Designing a minibinder for a tetratricopeptide repeat protein

Our target is a tetratricopeptide repeat protein from Haemophilus influenzae, or possibly one domain of it.

Target sequence: MADAQFNLGFMYDGGRGVKQDDFEAVKWFRKAVEQGDAAAQLKLGNMYANGRGVKQDDFEAVKWFRKAAEQGDAAAQFNLGFMYDKGRGVKQDDFEAVKWFRKAAEQGDAKAQLSLGVMYDKGRGVKQDDFEAMKWYRKTAEQGNANAQALLGFAYLLGQ

The site runs across several of its helices and mixes polar and hydrophobic side chains. We approach it with a 63-residue minibinder, two helices joined by a long loop.

Starting design: MKTIKELAEEQVKKFEKELDDAGFTEETESPRLYNDDDDDSDFFNKILTFSLIRVVKRLLKKQ

In silico complex, binder last:
């Protein structure tokens, strides 16, 4: 039931096999979130964050991102961290941002790994630490970014 | 023969110019919210490059 509802929302969200329609996407995502579907919670949060098919509302976006993040959805954990980092729909809070970025980063989420690296690099929500920053940047760069790999190599050589 | 420091300085200048030519600035850049319809891999890679330049520059100053 929830999988089919999510899939219909997904099809309307991107115009996949149907004409793209934000209002239909929201309708189906709302049905799927009633069943606790984490992917639908993430999508519904995105619709609120961007004002797609609903009036833009960061407080509603945070509500849905939190529900999905608490279920372990890594993309939602990154999005919730981002909302704390920017003070969107919640009071800005570097400690909360680091908490959620770390959860997503530990699951391998590349955006969260980069963001956590930046938090260590700048000392936001954690004590500044170039080694920790480089560790998280390395995990991010392992996916084939040649410029990043060259810069990491220089950072390691210079840090000796 | 070029030192590690000299090679690092050359690469930093090259990548800084590439980011500057693309209009990328330090004031604007964090990864964006996840969205199915967004392909932001170029933007993501620029943030990573910029962030690593910051670390390399900090280490160069310690030399």
């Amino acid at each position: 039931m929830a999988d089919a509802q999510f899939n219909l929302g997904f099809m309307y969200d991107g115009g996949r096999g149907v004409k793209q329609d934000d209002f239909e996407a929201v309708k189906w995502f709302r049905k799927a979130v009633e069943q606790g579907d984490a992917a639908a919670q993430l999508k519904l949060g995105n619709m609120y964050a961007n004002g797609r098919g609903v009036k833009q509302d960061d407080f509603e976006a945070v509500k849905w991102f939190r529900k999905a993040a608490e279920q372990g959805d890594a993309a939602a954990q990154f999005n919730l961290g981002f909302m704390y980092d920017k003070g969107r729909g919640v009071k800005q809070d570097d400690f909360e941002a680091v908490k959620w970025f770390r959860k997503a980063a530990e699951q391998g989420d590349a955006k969260a790994q980069l963001s956590l690296g930046v938090m260590y690099d700048k000392g936001r929500g954690v004590k500044q630490d170039d080694f920790e920053a480089m560790k998280w940047y390395r995990k991010t760069a392992e996916q084939g970014n040649a410029n990043a790999q060259a810069l990491l190599g220089f950072a390691y050589l210079l840090g000796q | 023969m070029k030192t590690i420091k000299e090679l690092a300085e050359e690469q930093v200048k090259k990548f800084e110019k590439e980011l500057d030519d693309a209009g990328f600035t330090e004031e604007t850049e964090s990864p964006r919210l996840y969205n199915d319809d967004d392909d932001d891999s170029d933007f993501f890679n620029k943030i990573l490059t910029f962030s690593l330049i910051r670390v390399v520059k900090r280490l160069l100053k310690k030399q």

Every structure and binding effect here is inferred by computation, not observed. Edits are always to the binder, and each mutant is built from and compared with the baseline, the best design so far.

1. We begin with Gln11Phe, in the first helix, where the glutamine lies against target Phe154. The edit is computed to be favorable and enters the baseline. Phenylalanine keeps that contact and adds target Ala150, probably because an aromatic ring covers this nonpolar patch better than an amide.

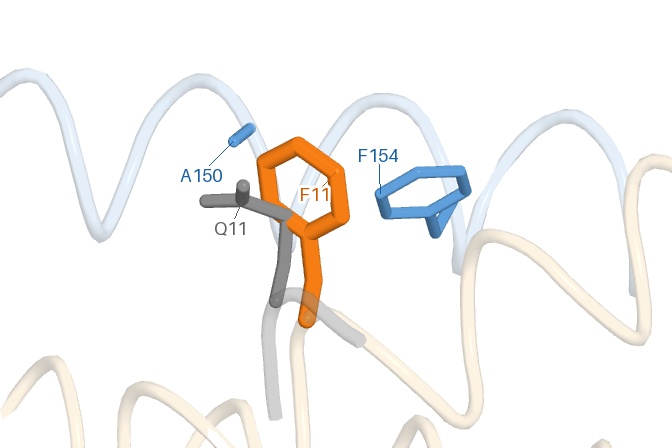
Gln11Phe beside target Ala150 and Phe154, with the old side chain gray, the new one orange and target residues blue. In every panel, a dashed line is a polar contact in that particular model; the description keeps to bonds found in a majority of the models.

2. In Phe11His/Leu60Lys, that ring is replaced along with a second-helix leucine touching target Leu158. The modelled interaction gets much weaker. Histidine loses Ala150, and lysine only grazes Leu158. Both bring polarity to hydrophobic surface, a likely cost that we cannot divide between them.

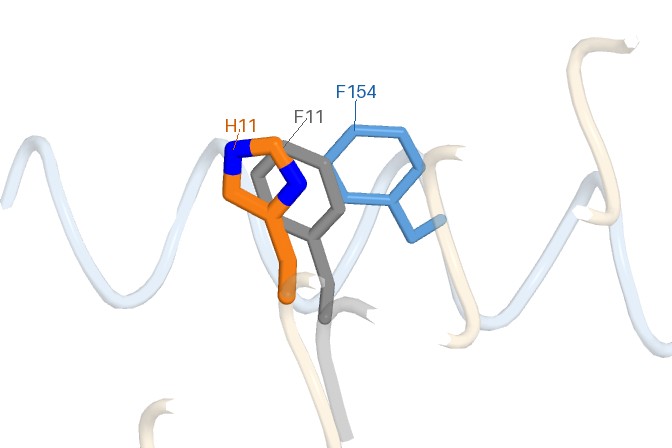
Phe11His near target Phe154, with the old binder laid onto the new pose.

3. Pro31Arg/Tyr34Leu takes us to the loop. Proline meets target Phe78, Lys111 and Leu114; tyrosine contacts Ala75, Phe78, Asp109 and Lys111, hydrogen-bonding to Asp109 and, through its backbone, to Asn46 and Asn79. The computed effect is neutral. Arginine finds no lasting partner, while leucine settles against Asn79 and Phe82, suggesting an adaptable loop.

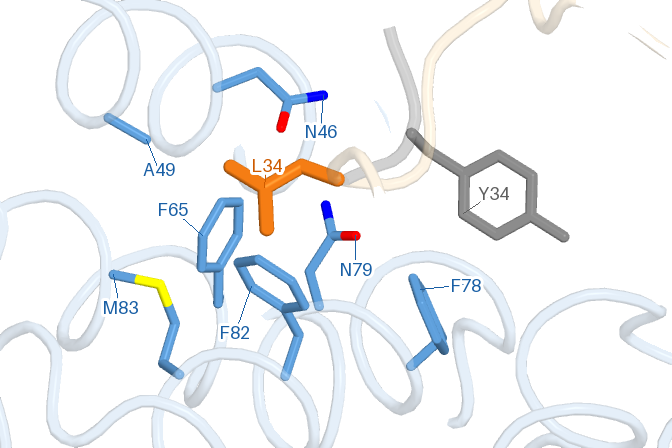
Tyr34Leu with nearby target residues, including Asn46, Phe78, Asn79 and Phe82.

4. Phe44His alters a second-helix ring nestled among target Ala110, Lys111, Leu114 and Thr140. The modelled interaction holds steady. Histidine retains Ala110 and Leu114 and hydrogen-bonds to Thr140, which may offset losing Lys111.

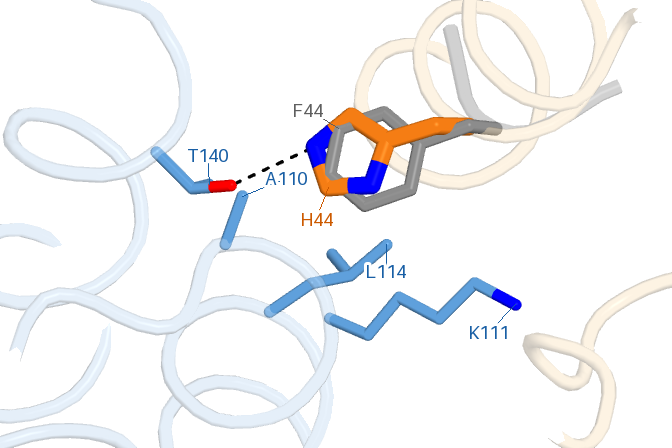
Phe44His among target Ala110, Lys111, Leu114 and Thr140.

5. Leu33Ile changes a loop residue resting on target Asn79, Phe82 and Met83. This is computed to make little difference. Isoleucine gives up only Met83, apparently a dispensable contact.

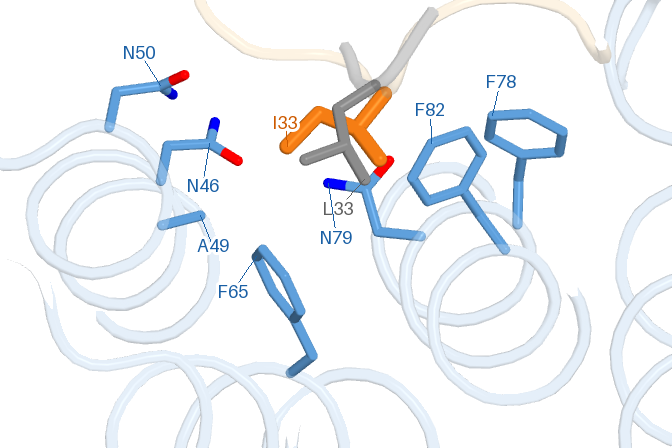
Leu33Ile with target residues including Asn79 and Phe82.

6. Leu48Ile/Leu59Asn replaces two second-helix leucines, one contacting target Leu114, Tyr137, Thr140, Ala141 and Ala148, the other Ala155 and Leu158. The pair is computed to be unfavorable. Isoleucine loses Tyr137, and asparagine trades nonpolar contact with Ala155 for a hydrogen bond to its backbone. Either could leave hydrophobic surface less well covered.

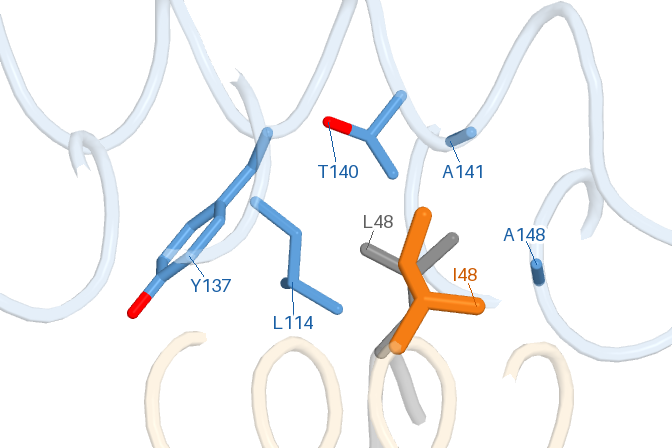
Leu48Ile amid target Leu114, Tyr137, Thr140, Ala141 and Ala148.

7. Leu60Val shortens a side chain that reaches target Leu158. The modelled interaction is essentially unchanged. Valine hardly reaches that partner, so the contact seems to matter little, and losing it is unlikely to explain mutant 2.

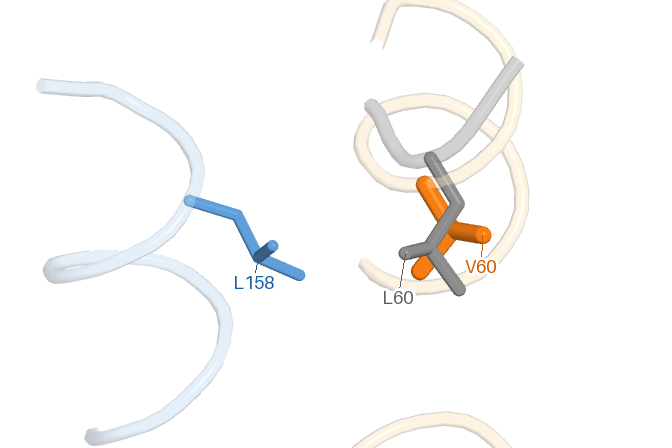
Leu60Val near target Leu158.

8. Phe43His/Phe50Tyr involves two second-helix rings without persistent target contacts. The computed result matches the baseline. Neither replacement engages the target, which presumably explains the tolerance.

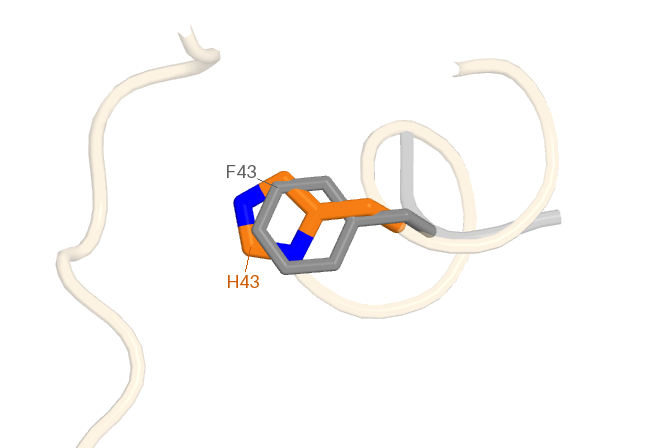
Phe43His, with no target residue close enough to be drawn.

9. Ala8Lys/Pro31Glu changes a first-helix alanine facing target Phe154 and the loop proline beside target Phe78, Lys111 and Leu114. Here the modelled interaction gets weaker. Lysine touches Phe154 and Leu158, glutamate has no stable partner, and binder residues 4, 7 and 11 each lose a contact. Lysine may crowd the helix, though glutamate could also be responsible.

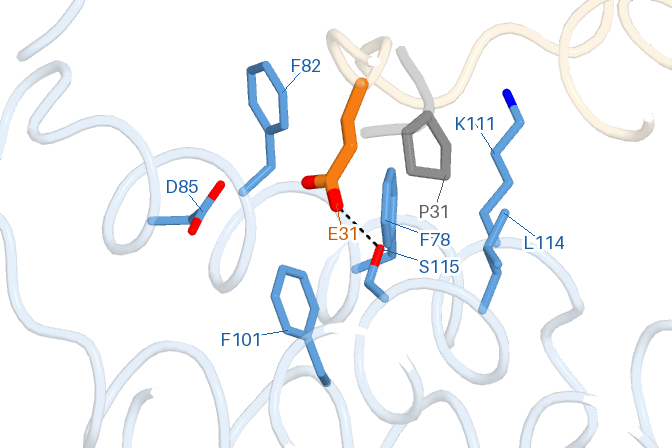
Pro31Glu with target residues including Phe78, Asp85, Lys111 and Leu114.

10. In Leu7Tyr/Ser30Thr, the first-helix leucine borders target Phe154 and the loop serine hydrogen-bonds to target Lys86. The edits are computed to be neutral. Tyrosine stays on Phe154, while threonine touches Phe82 and Lys86 and bonds to Asp85, perhaps an even exchange.

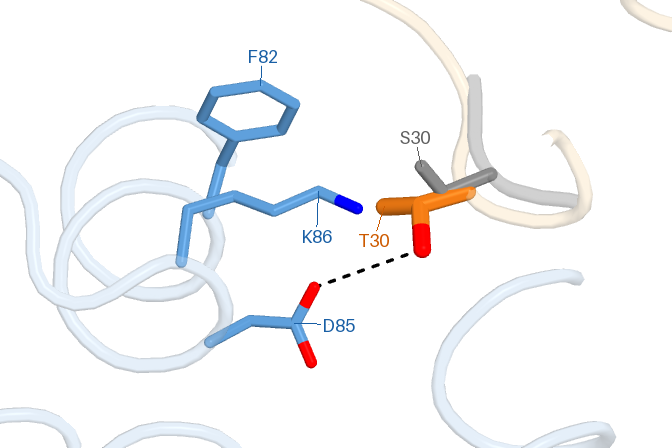
Ser30Thr beside target Phe82, Asp85 and Lys86.

11. Phe44Ile/Leu52Tyr changes the ring among target Ala110, Lys111, Leu114 and Thr140, plus a second-helix leucine against target Tyr137, Ala148, Leu151 and Leu152. The combination is computed to be strongly unfavorable. Isoleucine keeps only Lys111; tyrosine adds Met134 and a hydrogen bond to the Arg138 backbone. Lost coverage at 44 or excess bulk at 52 could explain it.

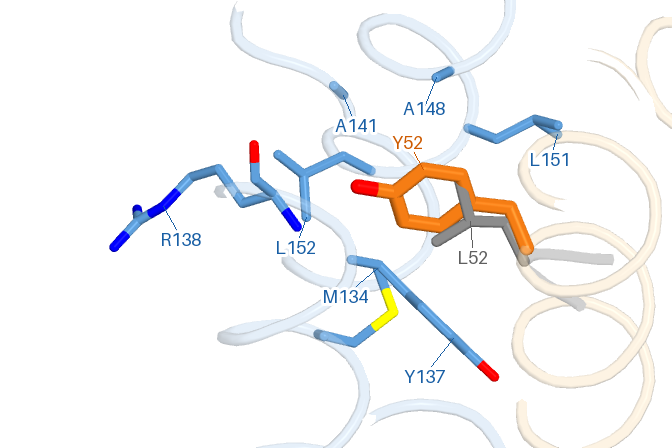
Leu52Tyr with target residues including Met134, Tyr137, Arg138 and Leu151.

12. Phe15Leu/Ser51Ile edits both helices: phenylalanine lies on target Asn147, Ala150 and Leu151, and serine on target Tyr137. The modelled interaction gets stronger, and both edits join the baseline. Isoleucine spans Leu114 and Tyr137. Leucine releases Ala150, while binder Phe11 gains Asn147 and Leu151. A closer hydrophobic fit is plausible, but neither edit is tested alone.

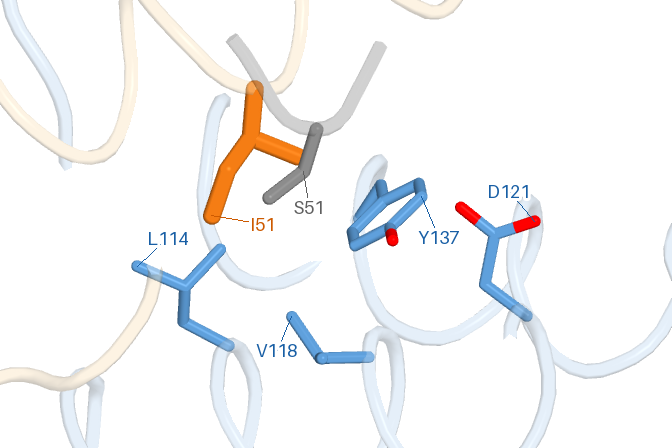
Ser51Ile among target Leu114, Val118, Asp121 and Tyr137.

13. Tyr34Ala removes the loop ring that contacts target Ala75, Phe78, Asp109 and Lys111. We see no appreciable computed change. Alanine keeps Ala75 and the backbone hydrogen bonds to Asn46 and Asn79. Together with mutant 3, which lacks those bonds, this suggests that no single arrangement is essential here.

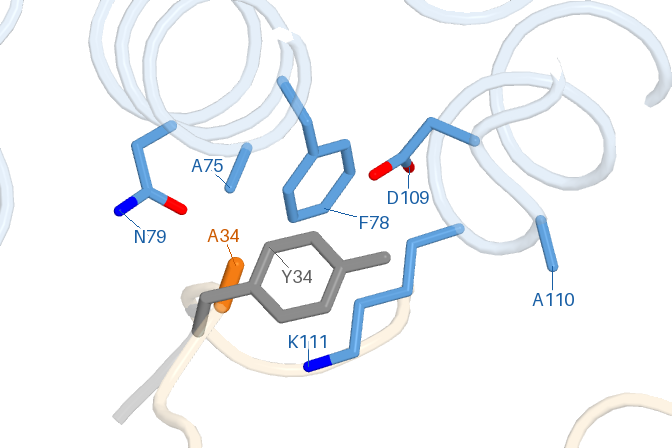
Tyr34Ala with target residues including Ala75, Phe78, Asn79 and Asp109.

14. Leu7Gln puts an amide in place of the leucine bordering target Phe154. The modelled interaction stays level. Glutamine maintains the contact, as tyrosine does, so this position seems undemanding.

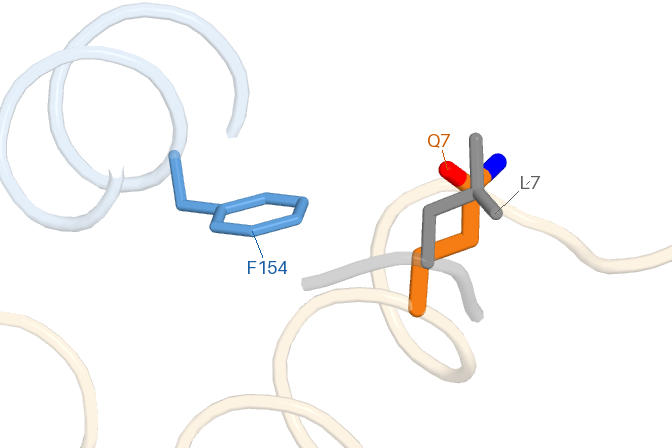
Leu7Gln beside target Phe154.

15. With Leu52Ile/Arg54Asn, the leucine now contacts target Tyr137, Ala148 and Leu151, while the second-helix arginine forms a salt bridge with target Asp121, near Lys122. The pair is computed to be neutral. Isoleucine swaps Ala148 for Leu152, and asparagine disengages. Losing the bridge may be balanced by relieving repulsion from Lys122.

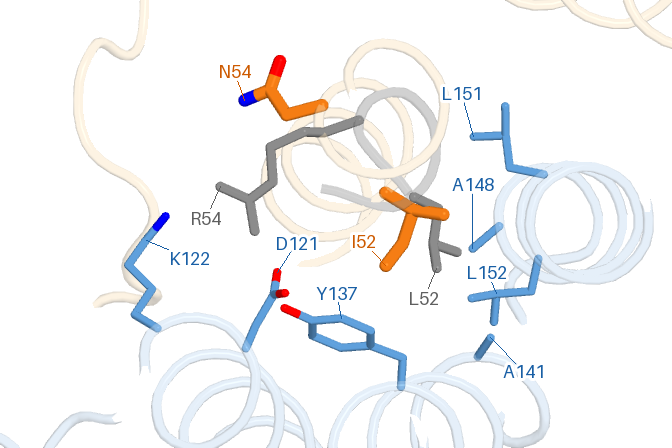
Leu52Ile/Arg54Asn with target residues including Asp121, Lys122, Tyr137 and Leu151.

16. Phe44Arg/Asn45Tyr replaces the ring among target Ala110, Lys111, Leu114 and Thr140, and a neighbor that skims target Gly144 and Asn145. The modelled interaction becomes far weaker. Arginine loses Thr140, while tyrosine touches Thr140 and Asn145 and bonds to the Thr140 backbone. Positive charge beside Lys111 may be costly, although tyrosine's bulk could contribute.

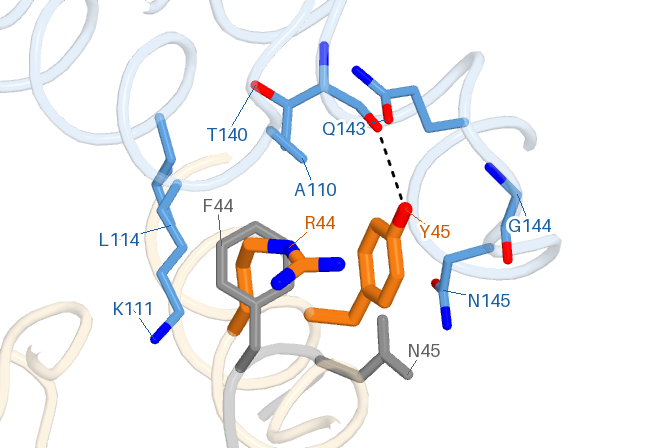
Phe44Arg/Asn45Tyr with target residues including Lys111, Leu114, Thr140 and Asn145.

17. Thr49Ile changes a second-helix residue that just brushes target Leu151. The computed interaction is about the same. Isoleucine reaches Asn147, Ala148 and Leu151, and the contacts do not explain why this brings no gain.

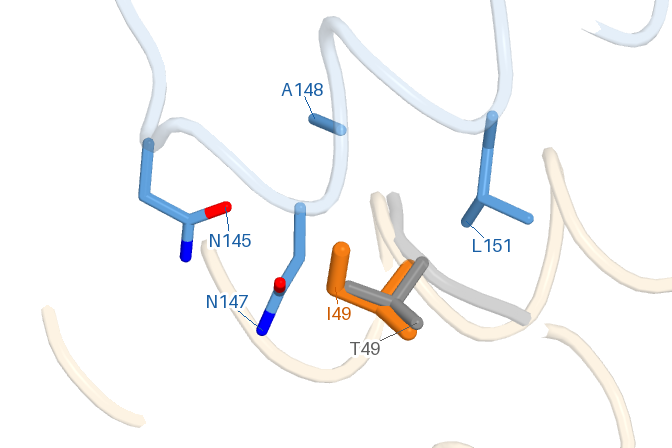
Thr49Ile beside target Asn145, Asn147, Ala148 and Leu151.

The best design is therefore mutant 12, carrying Gln11Phe/Phe15Leu/Ser51Ile. Its modelled interaction is much stronger than the starting design's, and its interface is predicted with confidence.

Final design: MKTIKELAEEFVKKLEKELDDAGFTEETESPRLYNDDDDDSDFFNKILTFILIRVVKRLLKKQ

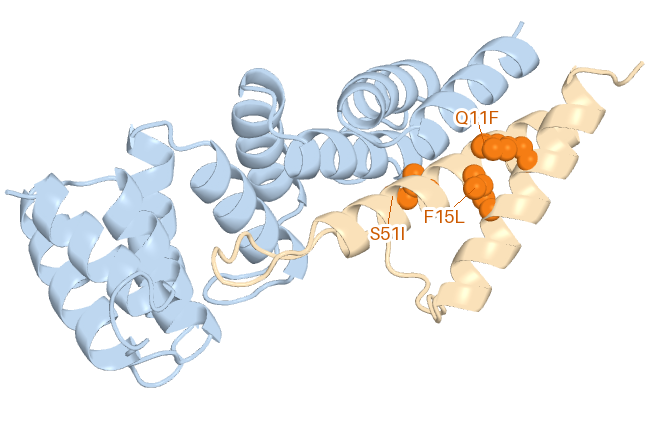
The final complex, with the target pale blue, the binder pale orange and side chains that differ from the start as orange spheres.

So what does this target want? The predictions favor hydrophobic coverage from both binder helices. In the first, they favor phenylalanine at 11, over target Ala150, Leu151 and Phe154, with leucine at 15. In the second, they favor isoleucine at 51, introduced with that leucine, across target Leu114 and Tyr137. The supporting pattern is a flat ring at 44, phenylalanine or histidine, leucine at 48 and 59, and leucine or isoleucine at 52.

The loop supplies hydrogen bonds and salt bridges but appears forgiving, especially at binder positions 30, 33 and 34. Positions 7, 43, 49, 50 and 54 also tolerate the replacements tried, as does 60 with valine.

The predictions disfavor combinations that put polar or charged side chains at 8, 11 or 59, remove the ring at 44, or enlarge 52. Those warnings all come from paired edits, so individual blame is uncertain. Overall, the models favor nonpolar side chains that fit, and extra contacts alone promise no gain.